# Antibody substitutions against an F5/8 type C domain

A loop tryptophan, with both antibody chains resting against it, marks this site on an F5/8 type C domain-containing protein from Actinomycetes. Every structure and outcome here is a computed view of the interface, not a laboratory measurement.

Target: MALGRPTTASTYQSDGYGGCPCTPALATDGRNDTRWASTWADPQWLQVDLGSVRQLGHAQLVWESAYGKAYTIKVSDDGQNWRTAYATSSGDGGVDDFDLSASGRYVRLELTRRGTGYGYSLFHFGVHG

Starting antibody Fv: VH: QVQLVQSGAEVKKPGASVKVSCKASGYTDTYDEMHWVRQAPGQGLEWMGTIFINVGNTNYAQKFQGRVSMTRDTSTSTVYMELSSLRYEDTAVYYCARLMEPDLSLEVYTGGVTLAYWGQGTLVTVSS VL: QSVLTQPASVSGSPGQSITISCTGTSSNVGGLKYVSWYQQHPGKAPKLMIYEVSKRPSGVSSRFSGSKSGNTASLTISGLQAEDEADYYCFSPAGEYTMVFGGGTKLTVL

Modelled complex:
């Protein structure tokens, strides 16, 4: 349900590195060979507008090398009032799959601790019912 | 405290390979990478590459692509750098290095790839 | 040669201030805030002195400062002391997941 939806972020790496600009939309384009990449800082966020309030049962993150060690999935109906749907401080990179039990229109990935010294680099952010 | 302890000096012939180890201790490890840097006698520092220890991914400087291989053994907190097809100009001190730890008390942390912890260095001599 | 250009040598007298430059391009030094500086005494591993252009790690003297203008980063050492005699290297991204050192500058204290 996030595929092709409007996606925004706190920052992204523009041109000059490894195939960037690495814009937020590249995390939700359905490809695991394009990526969103942030600047080298904590915190960062990535947000998807699903278009309407949806029931959310599952999420997937497909990381490149520069993964998030600590992050929270938040959901909102109005983009202003947020509820926590998932949190971890032990992200290990690769593919993170987890269940959700939430509803919302806006889904925000809030990233607070990098696993590496580089900017977050995310091939795919998937959200499903 | 934090230490990176490297394997001892090596003498190799041209065409051989060398494998240098680097064992980390005392590091609380909030960042998942080890960097390798070398320095030929009388020369400057030269960045060789990085291994991301948890996932095993590597990135090498173009100069070493095809000759360098970095691996890890997470059970012993040890990283290896192997350089093959050795040449006379590969004579150098080889360092492993790790990043400065983030300040987790800050709401905003902008630190990046900054090499705060260094091994003692391993001299590799290539001579016939 | 390195894509980051440093002067080969700089000298100063005790008590003076000196500046070491590191000139790159808009793709590294100019466009990024990730320049760091390393001090190396003979026979020893490098020591981190400055990160993120101008920040000092804990335990580094406030006599060391960093700045950037355009494509040039600078390390300034004030109140020069004999123990500051060492080699100094800048360090910057060179591409995705790749880094590069400057060629190094030998500081002599006269």
């Amino acid at each position: 349900m996030a595929l092709g939806r409007p996606t925004t972020a706190s920052t992204y790496q523009s041109d000059g590195y490894g195939g960037c600009p690495c814009t937020p939309a590249l995390a939700t384009d359905g490809r695991n060979d394009t990526r969103w990449a942030s600047t080298w800082a904590d915190p960062q966020w990535l947000q998807v507008d699903l278009g309407s309030v949806r029931q959310l049962g599952h999420a997937q993150l497909v990381w490149e090398s520069a993964y998030g060690k600590a992050y929270t999935i938040k959901v909102s109906d109005d983009g202003q009032n947020w509820r926590t749907a998932y949190a971890t401080s032990s992200g290990d990179g690769g593919v993170d799959d987890f269940d959700l039990s939430a509803s919302g229109r806006y889904v925000r990935l809030e990233l607070t601790r990098r696993g590496t010294g580089y900017g977050y680099s995310l091939f795919h952010f998937g959200v499903h019912g | 405290q934090v230490q990176l302890v490297q394997s001892g000096a090596e003498v190799k012939k041209p065409g051989a390979s060398v494998k240098v180890s680097c064992k980390a201790s005392g590091y609380t490890d909030t960042y998942d990478e080890m960097h390798w840097v070398r320095q030929a006698p009388g020369q400057g520092l030269e960045w060789m590459g990085t291994i991301f220890i948890n996932v095993g991914n590597t990135n090498y400087a173009q100069k070493f692509q095809g000759r360098v291989s970095m691996t890890r053994d997470t059970s012993t907190s040890t990283v290896y750098m192997e350089l093959s097809s050795l040449r006379y100009e590969d004579t150098a001190v080889y360092y492993c290095a790790r990043l400065m730890e983030p300040d987790l008390s800050l709401e905003v942390y902008t630190g990046g790839v900054t090499l705060a912890y260094w091994g003692q260095g391993t001299l590799v001599t290539v001579s016939s | 040669q390195s894509v980051l250009t440093q002067p080969a040598s700089v000298s100063g007298s005790p008590g003076q201030s000196i500046t070491i430059s590191c000139t790159g391009t808009s793709s590294n030094v100019g466009g990024l805030k990730y320049v760091s500086w390393y001090q190396q005494h003979p026979g020893k591993a490098p020591k981190l002195m400055i990160y993120e252009v101008s920040k000092r790690p804990s335990g580094v003297s406030s006599r060391f400062s960093g700045s950037k203008s355009g494509n040039t980063a600078s390390l300034t050492i004030s109140g020069l002391q004999a123990e500051d005699e060492a080699d100094y290297y800048c360090f910057s991204p060179a591409g995705e997941y790749t880094m590069v050192f400057g060629g190094g500058t030998k500081l002599t204290v006269l």

HC and LC denote the binder's heavy and light chains, each numbered sequentially. The starting design is the first running best.

## Trial 1

Are HC D to E at position 32 and LC Y to T at position 97 predicted to strengthen or weaken binding?

Prediction: They weaken it greatly. HC E32, in CDR-H1, trades contact with target Y67 for a salt bridge to target K69. In CDR-L3, threonine cannot replace the ring that lies against target E64, S65 and Y118 and hydrogen-bonds to E64.

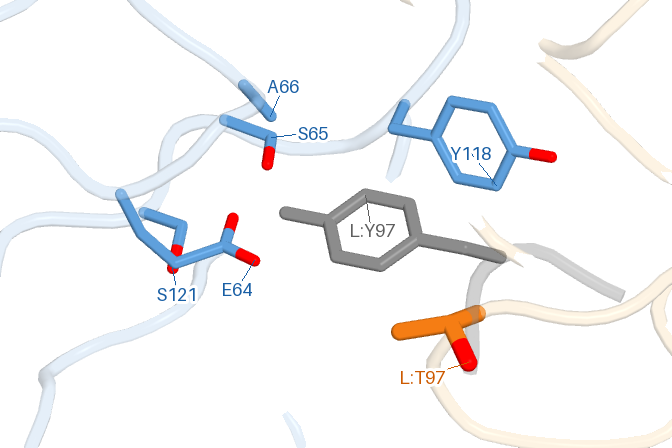
LC Y to T at position 97 near target E64, S65 and Y118, with the old side chain gray, the new orange and the target blue. Dashes in these pictures mark polar contacts in a single prediction; the description keeps to bonds found in a majority of the models.

## Trial 2

Should I prioritize HC Y to P at position 31 with HC V to L at position 113?

Prediction: Yes, binding rises. Proline touches target T116 but gives up R114 and G117. Leucine, in CDR-H3, keeps valine's contacts with target W40, G117 and Y118. The contacts do not explain the gain, though proline may stiffen CDR-H1 and leucine may fit more snugly. This becomes the running best.

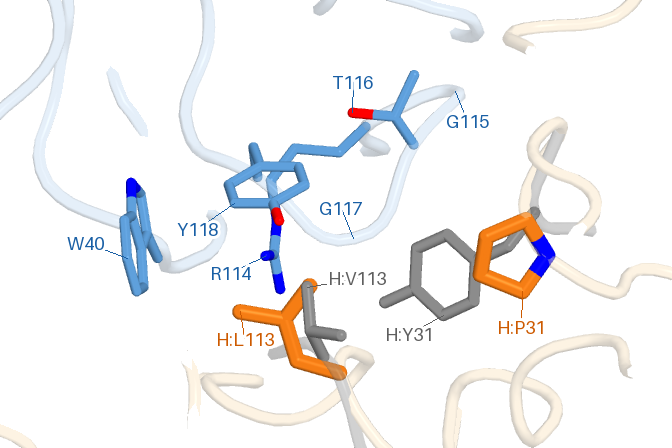
HC Y to P at position 31 and V to L at position 113, with target W40, T116 and Y118.

## Trial 3

Do HC T to D at position 110 and G to L at position 111 improve binding?

Prediction: No, they are a large regression. Aspartate meets target A41 as threonine does, but leucine loses glycine's backbone hydrogen bond to target R114. This stretch of CDR-H3 may need glycine's compactness or flexibility.

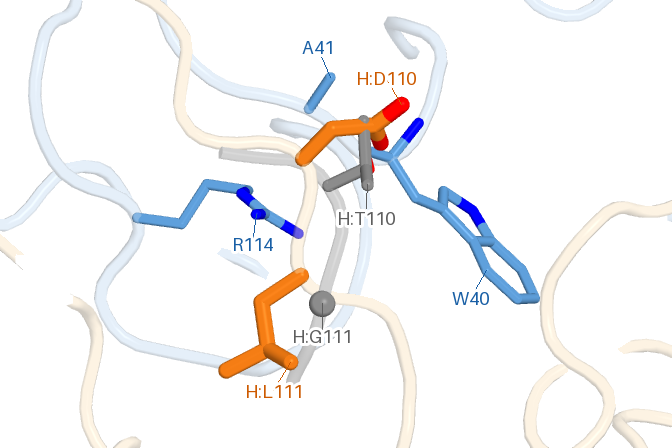
HC T to D at position 110 and G to L at position 111, with target W40, A41 and R114.

## Trial 4

What would you expect from HC D to S at position 29 with HC L to F at position 99?

Prediction: Expect much weaker binding. Phenylalanine reaches target G117 and Y118 better than leucine, but neutral serine forfeits a salt bridge to target K69. The lost charge may outweigh the added contact, or the ring may crowd its neighbors.

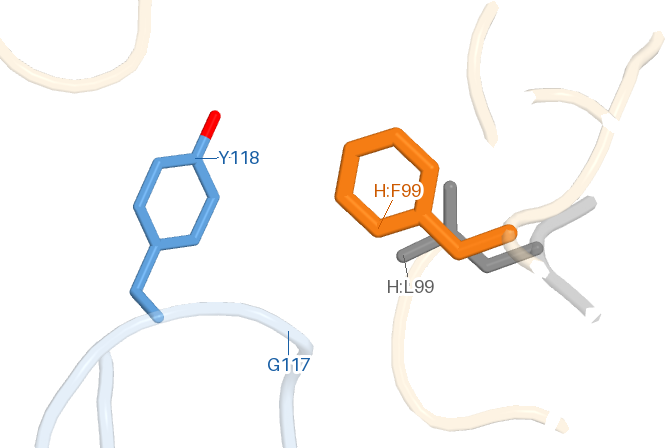
HC L to F at position 99, with target G117 and Y118.

## Trial 5

Could HC N to Y at position 54 and Y to M at position 109 tighten the hold?

Prediction: No, the hold is far looser. In CDR-H2, tyrosine loses asparagine's hydrogen bond to target Y67. Methionine preserves the backbone bonds to target D42 and R114, shifting its side-chain contact from R114 to D42. The missing polar bond is a plausible cause.

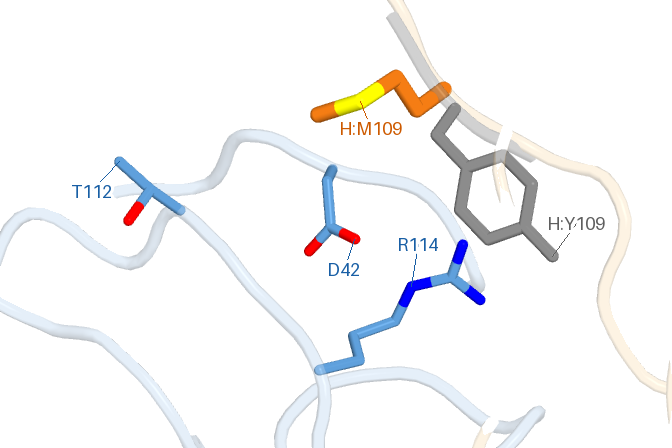
HC Y to M at position 109, with target D42 and R114.

## Trial 6

Are HC G to R at position 111 and G to H at position 112 tolerated without loss of affinity?

Prediction: No, affinity falls sharply, and the complex cannot be modelled reliably. The glycines sit by target R114 and G117. Bulky replacements may not fit, and arginine could repel R114.

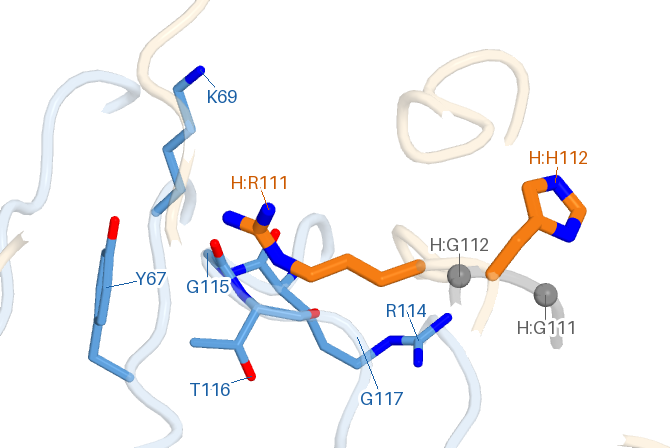
HC G to R at position 111 and G to H at position 112, overlaid on the earlier pose near target R114 and G117.

## Trial 7

Are HC V to P at position 108 and LC Y to S at position 97 predicted to strengthen or weaken binding?

Prediction: They weaken it substantially. HC position 108 only grazes target D42 either way. Serine abandons tyrosine's contacts with target E64, S65 and Y118, suggesting, as in trial 1, that a small hydroxyl side chain cannot span this surface.

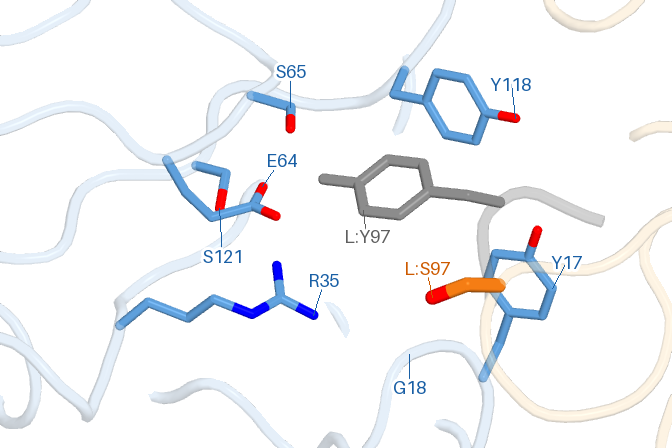
LC Y to S at position 97, with target E64, S65 and Y118.

## Trial 8

Should I prioritize HC E to K at position 33 with HC G to L at position 111?

Prediction: No, binding falls steeply, with no dependable placement on the target. Glutamate touches target T116 and hydrogen-bonds to the G117 backbone; lysine cannot accept such a bond. Leucine at HC 111 may also contribute, as in trial 3.

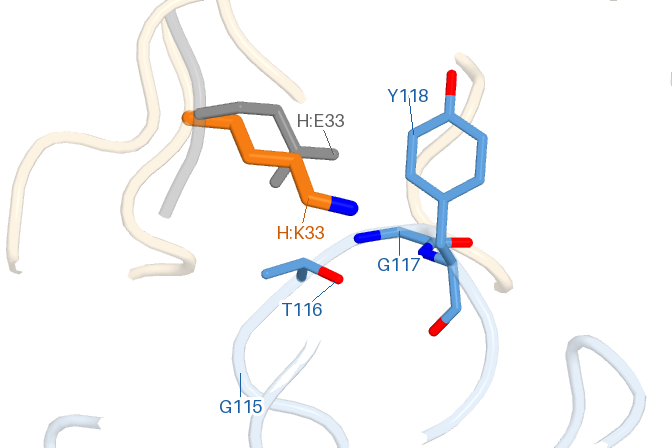
HC E to K at position 33, overlaid on the earlier pose near target T116 and G117.

## Trial 9

Do HC V to K at position 55 and Y to S at position 109 improve binding?

Prediction: Yes, they are an improvement. Valine meets only target G93, whereas lysine stretches along D92, G93 and G94 and forms a salt bridge with D92, a likely source of the gain. Serine sheds the ring's contact with target R114 but retains the backbone bonds to D42 and R114. The running best takes both.

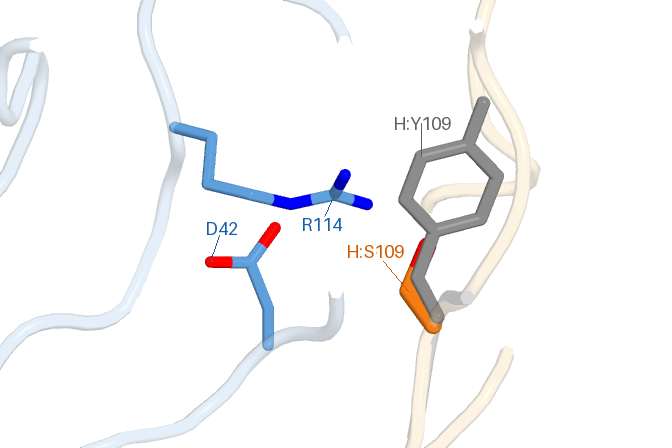
HC Y to S at position 109, with target D42 and R114.

## Trial 10

What would you expect from HC D to V at position 32 with HC T to I at position 110?

Prediction: Expect far weaker binding. Valine loses aspartate's contact with target Y67 and the backbone bond to target G115. Isoleucine gains a backbone bond to target R114. Either hydrophobic side chain may suit these polar surroundings poorly.

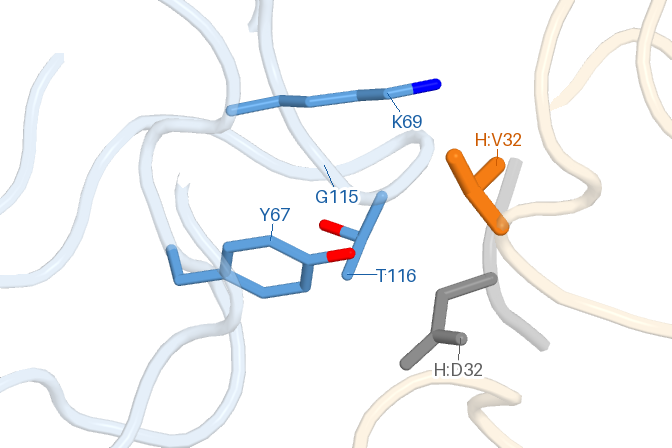
HC D to V at position 32, with target Y67, K69 and G115.

## Trial 11

Could HC K to V at position 55 and G to A at position 111 tighten the hold?

Prediction: No, the hold is looser. Valine removes the salt bridge to target D92, and alanine loses the backbone bond to target R114. Either could account for the decline.

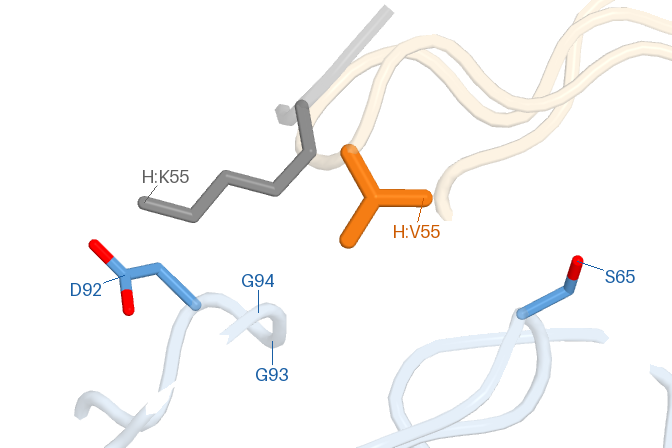
HC K to V at position 55, with target D92, G93 and G94.

## Trial 12

Are HC G to S at position 112 and LC E to Y at position 96 tolerated without loss of affinity?

Prediction: Yes, and affinity improves. Serine hydrogen-bonds to target R114, while HC G111 loses its bond there. LC E96 pairs with target R35 but sits near the like-charged E64. Tyrosine gives up that salt bridge, lies against target Y17, G18 and E64, and hydrogen-bonds to E64, probably relieving repulsion. Both join the running best.

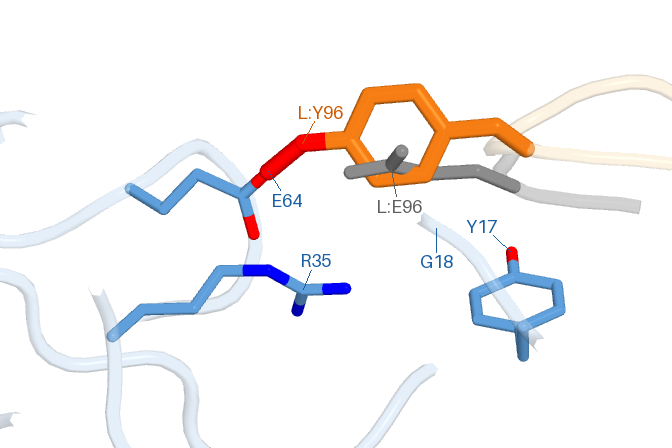
LC E to Y at position 96, with target Y17, G18, R35 and E64.

## Trial 13

Are HC K to V at position 55 and L to V at position 113 predicted to strengthen or weaken binding?

Prediction: They weaken it severely. The salt bridge to target D92 disappears again. At HC 113, the shorter valine keeps target Y118 but here loses W40 and G117, suggesting that leucine's reach helps.

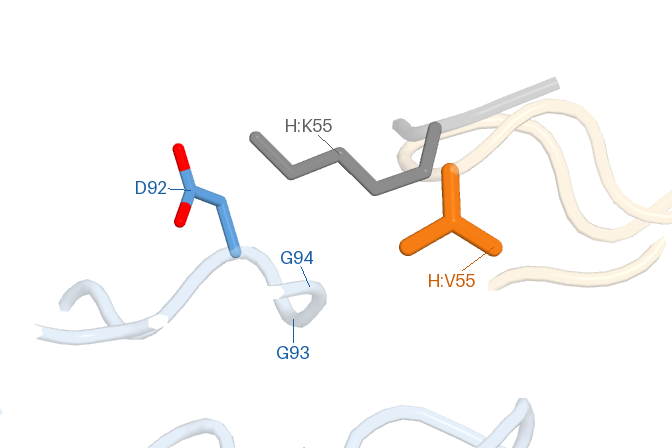
HC K to V at position 55, beside target D92 through G94.

## Trial 14

Should I prioritize HC D to G at position 32 with LC Y to W at position 96?

Prediction: There is no particular reason to; binding is about unchanged. Glycine loses the bonds to target Y67 and G115. Tryptophan covers the same target residues as tyrosine, plus R35, but drops the E64 hydrogen bond. The effects may cancel, or both may be small. The running best stays.

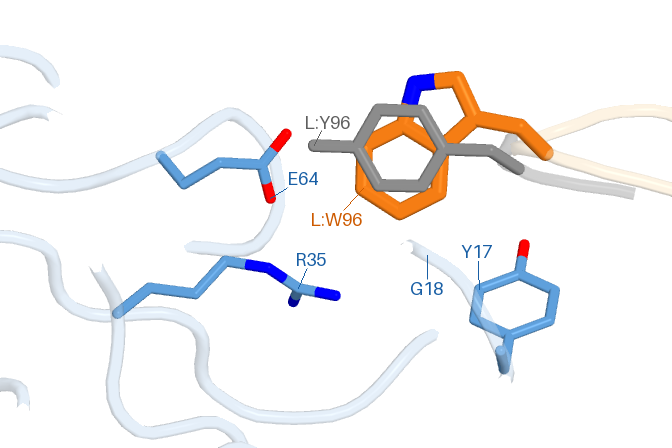
LC Y to W at position 96, with target Y17, G18, R35 and E64.

## Trial 15

Do HC F to I at position 52 and LC Y to I at position 97 improve binding?

Prediction: No, they are a major regression. HC I52 keeps target T116 but exchanges S65 and Y118 for Y67. LC I97 still touches target Y118 but loses the hydrogen bonds to E64 and the A66 backbone. Hydrophobicity alone seems unable to replace these rings.

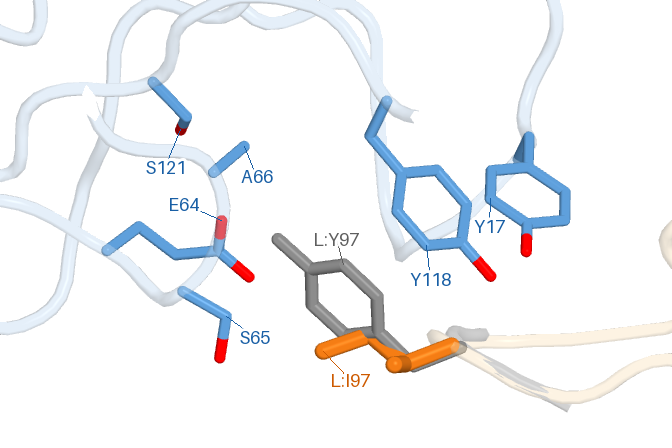
LC Y to I at position 97, with target E64, A66 and Y118.

## What the target wants

The overall best comes from trial 12 and is predicted to bind far better than the start. It carries HC P31, K55, S109, S112 and L113, plus LC Y96.

Final design: VH: QVQLVQSGAEVKKPGASVKVSCKASGYTDTPDEMHWVRQAPGQGLEWMGTIFINKGNTNYAQKFQGRVSMTRDTSTSTVYMELSSLRYEDTAVYYCARLMEPDLSLEVSTGSLTLAYWGQGTLVTVSS VL: QSVLTQPASVSGSPGQSITISCTGTSSNVGGLKYVSWYQQHPGKAPKLMIYEVSKRPSGVSSRFSGSKSGNTASLTISGLQAEDEADYYCFSPAGYYTMVFGGGTKLTVL

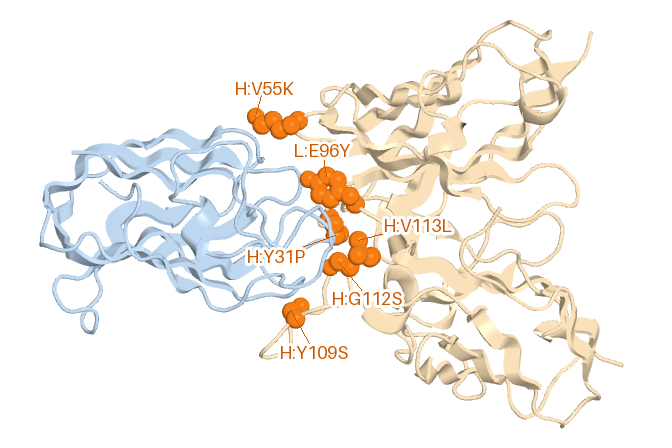
The final complex, with the target pale blue, the binder pale orange and changed side chains as orange spheres.

Because substitutions come in pairs, individual roles remain inferences. The predictions favor aromatic HC F52 and LC Y97 against target S65 and Y118, with leucine at HC 113 bridging target W40 and Y118. LC Y34 and P93, left unvaried, also meet W40.

They favor matched charges, HC D29 by target K69 and HC K55 by target D92, and hydrogen-bonding side chains at HC E33, N54 and S112. Beside target E64, a neutral aromatic at LC 96 appears preferable to an acid. Serine suffices at HC 109, where the backbone makes the bonds.

They disfavor replacing LC Y97 with smaller residues, putting bulk at HC 111 or 112, and reversing the charge at HC 33. At HC 32, aspartate stays and glycine appears tolerable, while glutamate and valine occur only in designs predicted to bind much more weakly.